Client: The target is a bacterial peptidylprolyl isomerase: MSQVRASHILLMYKGSMRSTATRSKDEALQQITDLKSQIDSGADFADLARKHSDCPSSRSGGDLGSFGKGQMVKPFEDATYSMEVGHTSGIVETDFGYHLIQRTG

The starting minibinder is: GMSFEEFKREMERLIKEKNYGAADEVFKKYIKENGGNPSPYFFLFAPQLPKEVAEEMMEKYMR

Co-folded model of the target and the binder:
């Protein structure tokens, strides 16, 4: 019964779930890739989430809180459980769009 | 209180029945009883909801 905690940046695209975004899927991929490069170069994950994330959690630096197995959409859950606390994922796609995920607990 | 598995089963049943008012009440009760952040559970169920219902839930729980 091991829970994890995560923050994320979500970029939605035209046609992704719950999206009002006008960017194409290719544009979203390009933009999330750029954000990953910025994080790898030392940019603050929470600041980028506040500026760029399409999720309301952007107000909290992307914080989604804790969840256990079966309690989150599968690609997101798998990425979070597979990495160490403090690490940021590669680009993860869900039905909502493209994510960068930082495991925070 | 309701276990996560009972919660998931009830949510899926109510969504299948298109009883979104009751689903919202079950969602709210589970979050209140478990003290948890609603965000993971929202992402879990949103694929099963009509767009308008998912948008209303997002505004309600993820403000």
């Amino acid at each position: 019964m091991s829970q994890v905690r995560a923050s994320h940046i979500l970029l939605m695209y035209k046609g992704s779930m719950r999206s009002t975004a006008t960017r194409s899927k290719d544009e979203a991929l390009q933009q999330i890739t750029d954000l990953k490069s910025q994080i790898d170069s030392g940019a603050d994950f929470a600041d980028l989430a506040r500026k760029h994330s399409d999720c309301p959690s952007s107000r909290s630096g992307g914080d989604l809180g804790s969840f256990g197995k079966g309690q989150m959409v599968k690609p997101f859950e798998d990425a979070t459980y597979s990495m160490e606390v403090g690490h940021t994922s590669g680009i993860v796609e869900t039905d909502f769009g493209y994510h960068l995920i930082q495991r925070t607990g | 209180g309701m276990s996560f598995e009972e919660f998931k089963r009830e949510m899926e049943r109510l969504i299948k029945e298109k009883n979104y008012g009751a689903a919202d009440e079950v969602f709210k009760k589970y979050i209140k009883e478990n003290g948890g952040n609603p965000s993971p559970y929202f992402f879990l169920f949103a694929p099963q909801l009509p767009k308008e219902v998912a948008e209303e839930m997002m505004e309600k729980y993820m403000r």

Consultant: All structures and binding effects here are computed, and would need experiments to confirm them.

Client: What happens with tryptophan in place of Phe42 and glutamine in place of Phe43, in the binder's third helix?

Consultant: Predicted binding is reduced. Phe42 only grazes the target's Phe96, but Phe43 nestles against its His8, Cys55, Leu64, Met72 and Phe96. The variant has no reliable docked arrangement. Polar glutamine may suit that largely hydrophobic pocket poorly, though tryptophan could share the blame.

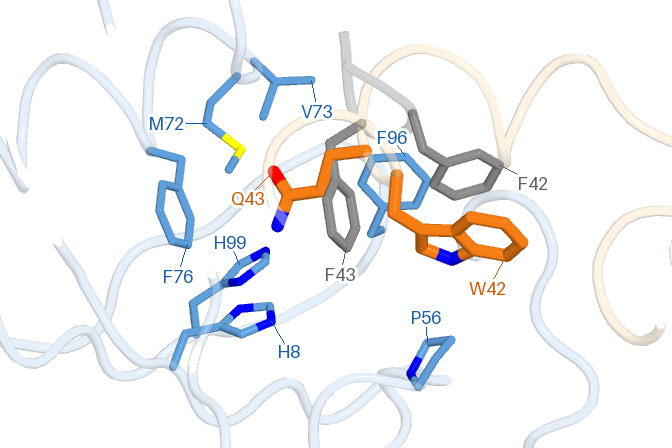
Gln43 and Trp42 near the target's His8, Met72 and Phe96, with old side chains gray, new ones orange and target residues blue. Each close-up shows one of several predicted models, with close polar atoms joined by dashes; the text goes by what most predictions agree on, which may be fewer bonds.

Client: And methionine in place of Ser39, with aspartate in place of Lys51?

Consultant: A predicted gain, making this the current lead. Ser39 meets the target's Leu64, while the longer Met39 also reaches Cys55. In the fourth helix, Asp51 forms a salt bridge with the target's Arg18, where lysine had no stable contact. Either could help.

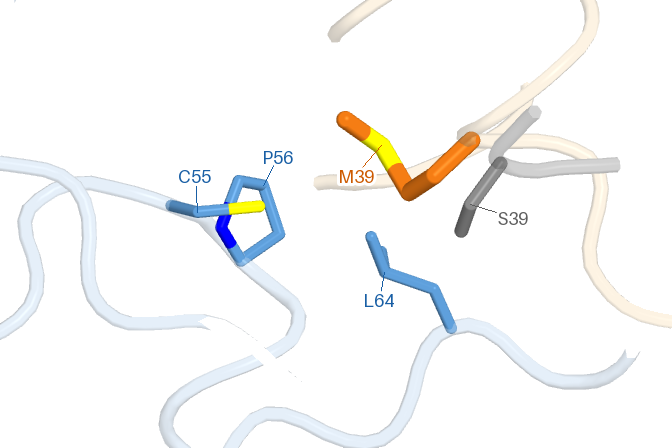
Methionine replacing Ser39, beside the target's Cys55, Pro56 and Leu64.

Client: What about tyrosine in place of Phe42, methionine in place of Phe43 and asparagine in place of Glu55?

Consultant: Predicted binding is greatly improved, and all three carry forward. Tyr42 and Asn55 each hydrogen-bond to the target's Arg18. Met43 keeps the target's Met72 and Phe96, trading His8 and Cys55 for Phe76. Its flexible chain may fit the pocket better, but the contributions cannot be separated.

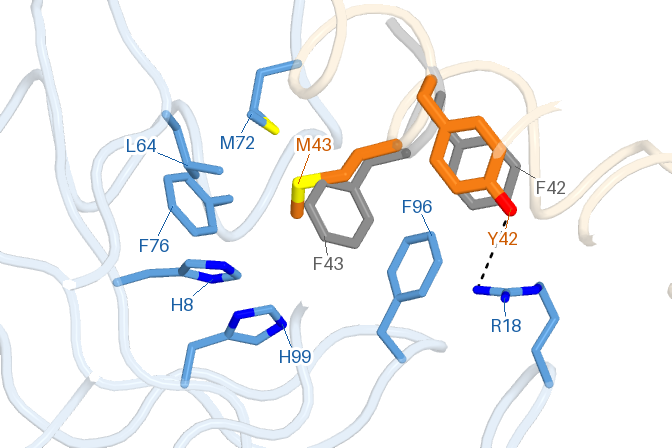
Met43 and Tyr42 with the target's Arg18, Met72, Phe76 and Phe96.

Client: Serine in place of Met39, asparagine in place of Tyr41 and alanine in place of Leu44?

Consultant: A large predicted loss, with no dependable placement on the target. In the current lead, Met39 covers the target's Cys55, Pro56 and Leu64, Leu44 meets Gln71 and Met72, and Tyr41 brushes Gln71. Shrinking all three probably removes too much packing.

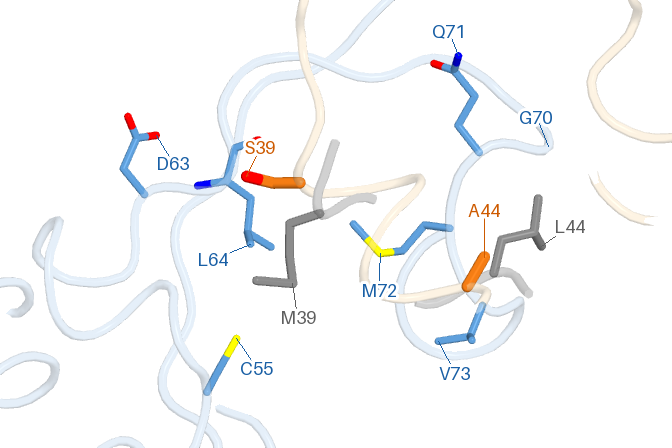
Ser39 and Ala44 near the target's Cys55, Leu64, Gln71 and Met72.

Client: How does alanine in place of Pro40 fare?

Consultant: It is predicted to impair binding severely. The proline ring rests against the target's Phe67 and Met72, which alanine only skims, and the binder's Asn37 and Pro47 lose contacts too. Proline's shape and rigidity may seat the whole third helix.

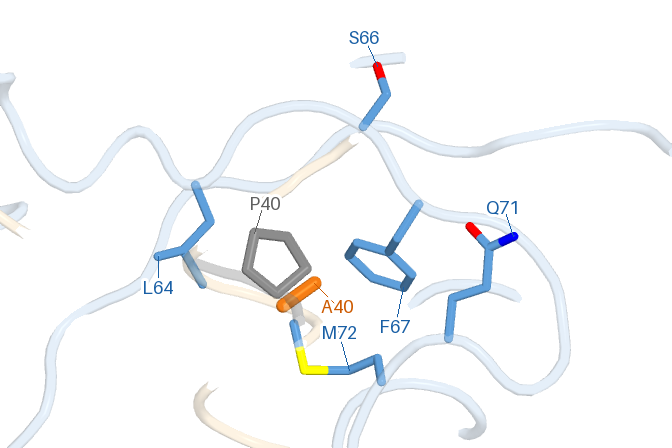
Alanine replacing Pro40, beside the target's Phe67 and Met72.

Client: Asparagine in place of Lys8, in the first helix?

Consultant: That gives a predicted loss. Lysine lightly touches the target's Gly70, and the shorter asparagine makes no lasting contact. Reach may matter, although so faint a contact explains little.

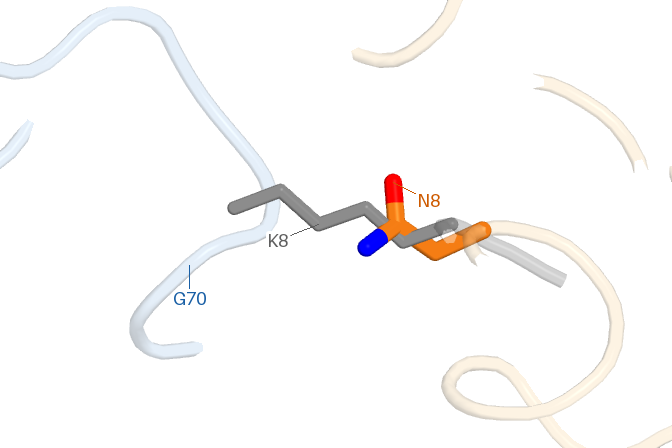
Asparagine replacing Lys8, with the target's Gly70.

Client: What does serine in place of Asn37 do?

Consultant: Predicted binding is sharply reduced. This loop asparagine lies against the target's Leu64, whereas serine only grazes Leu64 and Gly65. The binder's Met43 picks up Val73, but its Pro47 loses Phe96, suggesting that the neighbouring helix shifts.

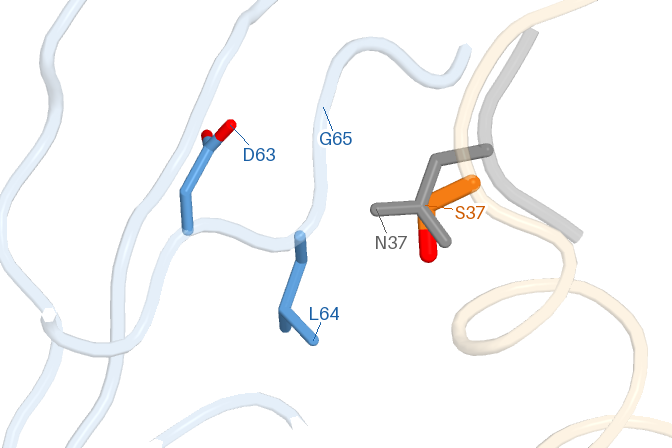
Serine replacing Asn37, near the target's Leu64 and Gly65.

Client: Tyrosine in place of Asn37, phenylalanine in place of Pro40 and glutamine in place of Leu44?

Consultant: Together they bring a large predicted loss, and no credible complex forms. The original residues sit against the target's Leu64, Phe67, Gln71 and Met72. Two aromatic rings might crowd that surface, while glutamine removes hydrophobic character.

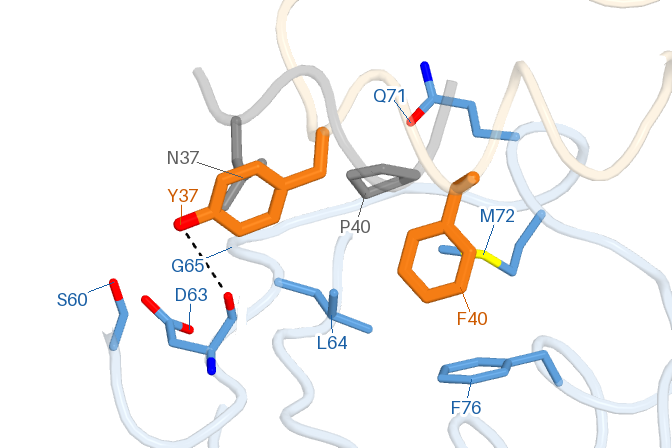
Phe40 and Tyr37 near the target's Leu64, Gly65 and Met72.

Client: And isoleucine in place of Asn37, with tyrosine in place of Pro47?

Consultant: The pair is predicted to impair binding heavily, leaving the binder's position uncertain. Asn37 meets the target's Leu64, and Pro47 fits against its Met17 and Phe96. Either a branched loop residue or a bulky ring could spoil the fit.

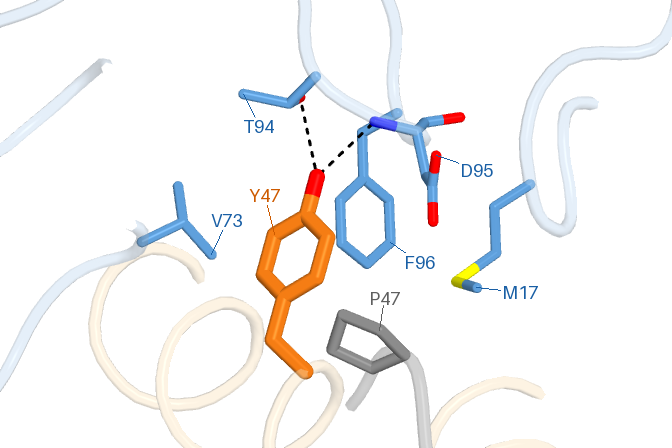
Tyrosine replacing Pro47, near the target's Met17, Asp95 and Phe96.

Client: Tyrosine in place of Ala46?

Consultant: A large predicted loss. Alanine's methyl group sits directly against the target's Phe96, and with tyrosine there is no convincing bound arrangement. The gap is probably too narrow for a ring.

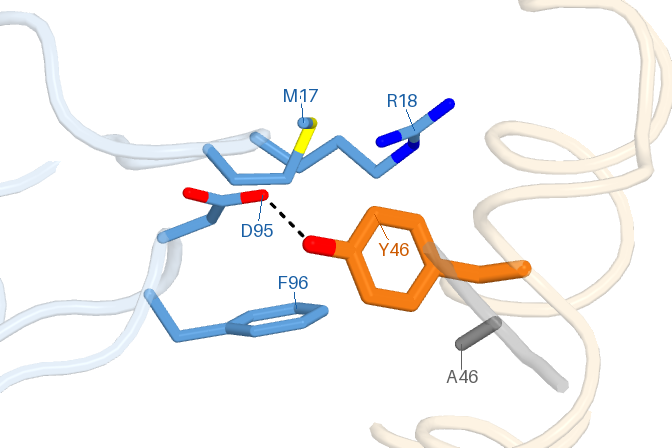
Tyrosine replacing Ala46, near the target's Arg18 and Phe96.

Client: How about phenylalanine in place of Asn37, tyrosine in place of Pro40 and valine in place of Met58?

Consultant: Predicted binding is greatly reduced, and docking becomes unreliable. Aromatics again displace compact residues facing the target's Leu64, Phe67 and Met72. Valine also lacks the length with which Met58 spans the target's Arg18 and Pro56. Any of these could contribute.

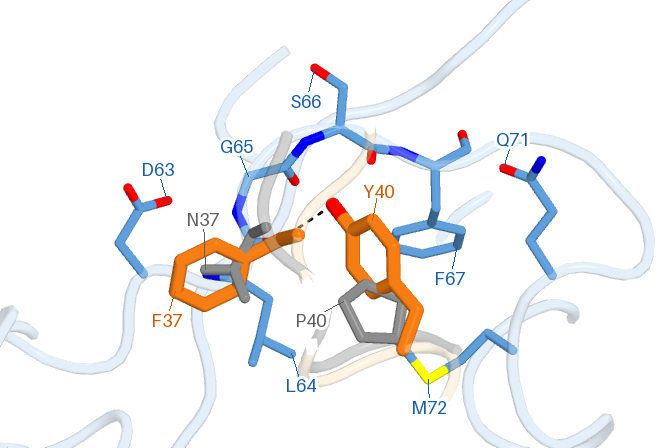
Tyr40 and Phe37 near the target's Leu64, Phe67 and Met72.

Client: Glutamine in place of Met43?

Consultant: This is predicted to impair binding drastically, with no trustworthy complex. Methionine lies among the target's Met72, Phe76 and Phe96. Glutamine is similar in length, so the likely problem is burying a polar amide where both methionine and phenylalanine are accommodated.

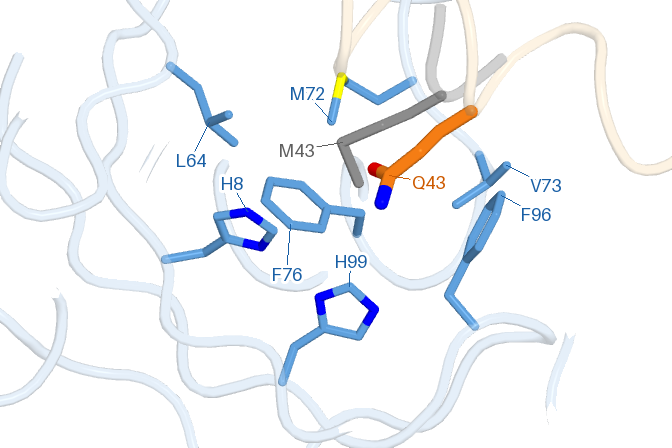
Glutamine replacing Met43, among the target's Met72, Phe76 and Phe96.

Client: Phenylalanine in place of Met62, in the fourth helix?

Consultant: It is predicted to improve binding and joins the current lead. Met62 has no persistent contact by this point, whereas phenylalanine settles against the target's Pro56, and the binder's Met43 gains His8. Aromatic faces often pair well with proline rings, which may explain the benefit.

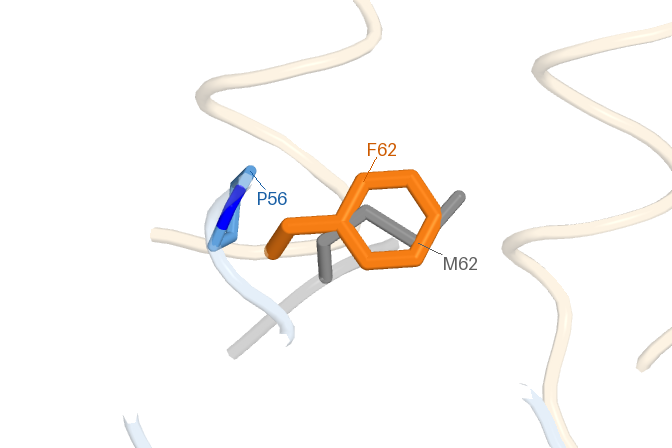
Phenylalanine replacing Met62, beside the target's Pro56.

Client: Tyrosine in place of Phe4, valine in place of Leu44 and alanine in place of Pro50?

Consultant: The result is a large predicted loss. Tyr4 keeps the target's Gln71 and hydrogen-bonds to the Gly70 backbone, but Val44 holds only Met72, losing Gln71. Neither residue at loop position 50 makes steady contact. The binder's Met43 also loses His8, and its Pro47 loses Phe96, so looser packing may outweigh the new bond.

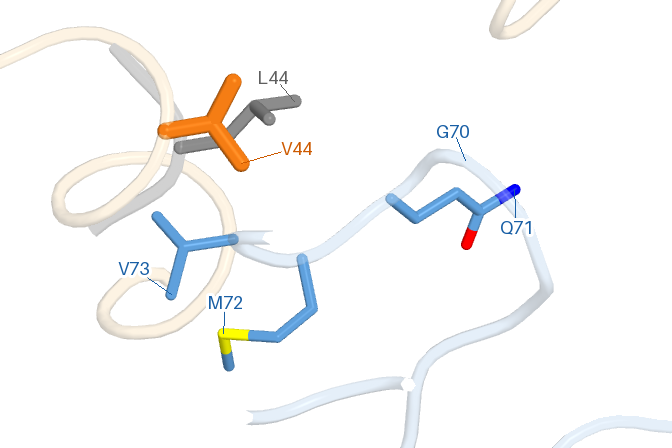
Valine replacing Leu44, near the target's Gln71 and Met72.

Client: Glutamate in place of Gly21, in the second helix?

Consultant: Predicted binding is essentially unchanged. Neither residue engages the target, and the current lead keeps glycine.

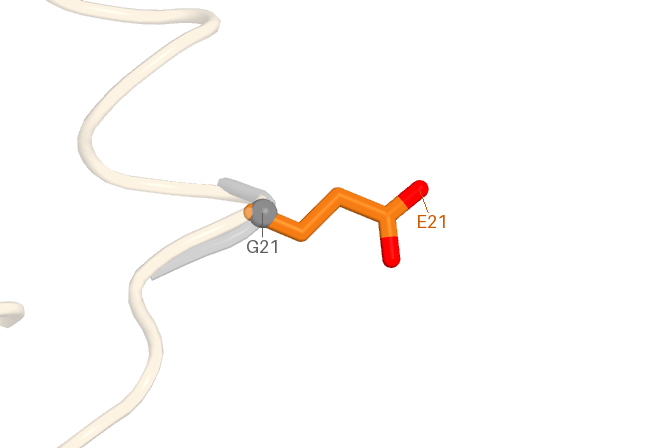
Glutamate replacing Gly21, with no target residue close enough to draw.

Client: Leucine in place of Pro47?

Consultant: Predicted binding is strongly reduced. Leucine keeps the target's Met17 but exchanges Phe96 for Asp95, a poorer partner for a hydrocarbon. The binder's Lys8 also loses a hydrogen bond that it makes to the Gly70 backbone in the current lead, hinting at a wider displacement.

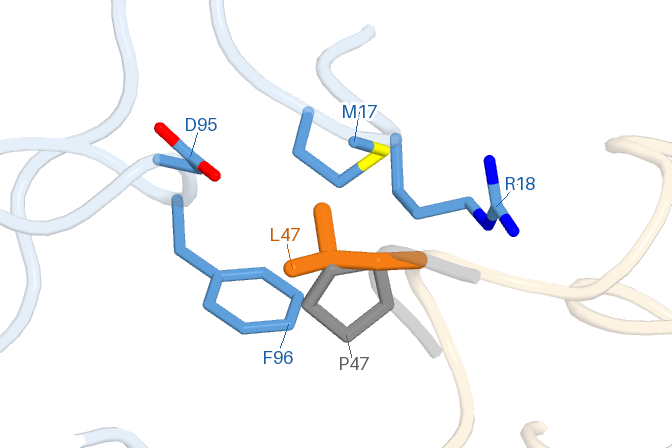
Leucine replacing Pro47, near the target's Met17, Asp95 and Phe96.

Client: Alanine in place of Tyr41, glutamate in place of Ala54 and leucine in place of Met58?

Consultant: This trial gives a large predicted loss. Position 41 still just brushes the target's Gln71, and Glu54 adds a salt bridge to Arg18, but Leu58 loses Pro56. Elsewhere, the binder's Lys8, Met43 and Leu44 lose Gly70, Phe76 and Met72 respectively. The charge pair apparently cannot compensate.

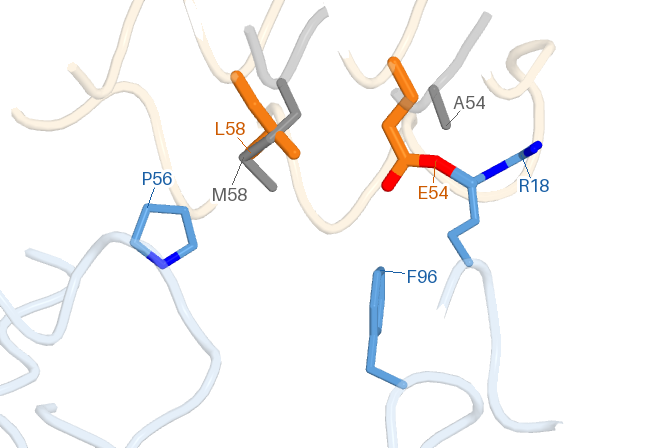
Glu54 and Leu58 with the target's Arg18 and Pro56.

Client: Which design comes out best?

Consultant: The one carrying Met39, Tyr42, Met43, Asp51, Asn55 and Phe62, a large predicted gain over the start, with a confidently modelled interface: GMSFEEFKREMERLIKEKNYGAADEVFKKYIKENGGNPMPYYMLFAPQLPDEVANEMMEKYFR

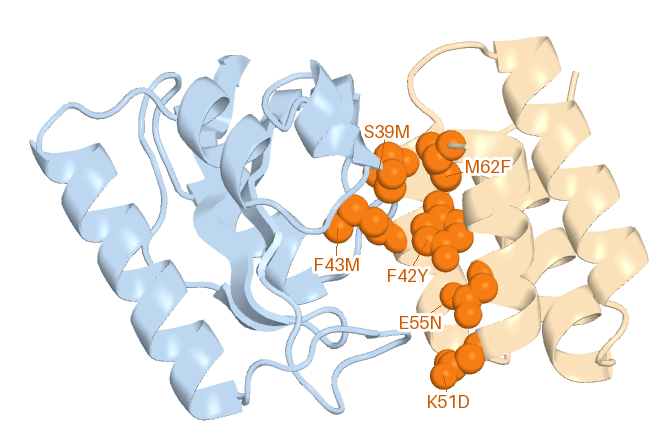
The final complex, target pale blue and binder pale orange, with side chains that differ from the start as orange spheres.

Client: What does this target want from a binder?

Consultant: The predictions favor close hydrophobic packing along the binder's third helix. That means methionine at 43 in the target's Met72, Phe76 and Phe96 pocket, prolines at 40 and 47, and small alanine at 46 against Phe96. Met39 and Leu44 extend the patch, though neither is tested alone.

Around it, they favor the binder's Asn37 against Leu64, Phe4 and Lys8 near Gly70, and Met58 and Phe62 on Pro56. Polar contacts with the target's Arg18 look less dependable, since those from Tyr42, Asp51 and Asn55 are not evident in the final interface.

They argue against glutamine at 43, bulk at 46, replacing either interface proline, shortening Asn37 or Lys8, and giving up packing for an extra hydrogen bond or salt bridge.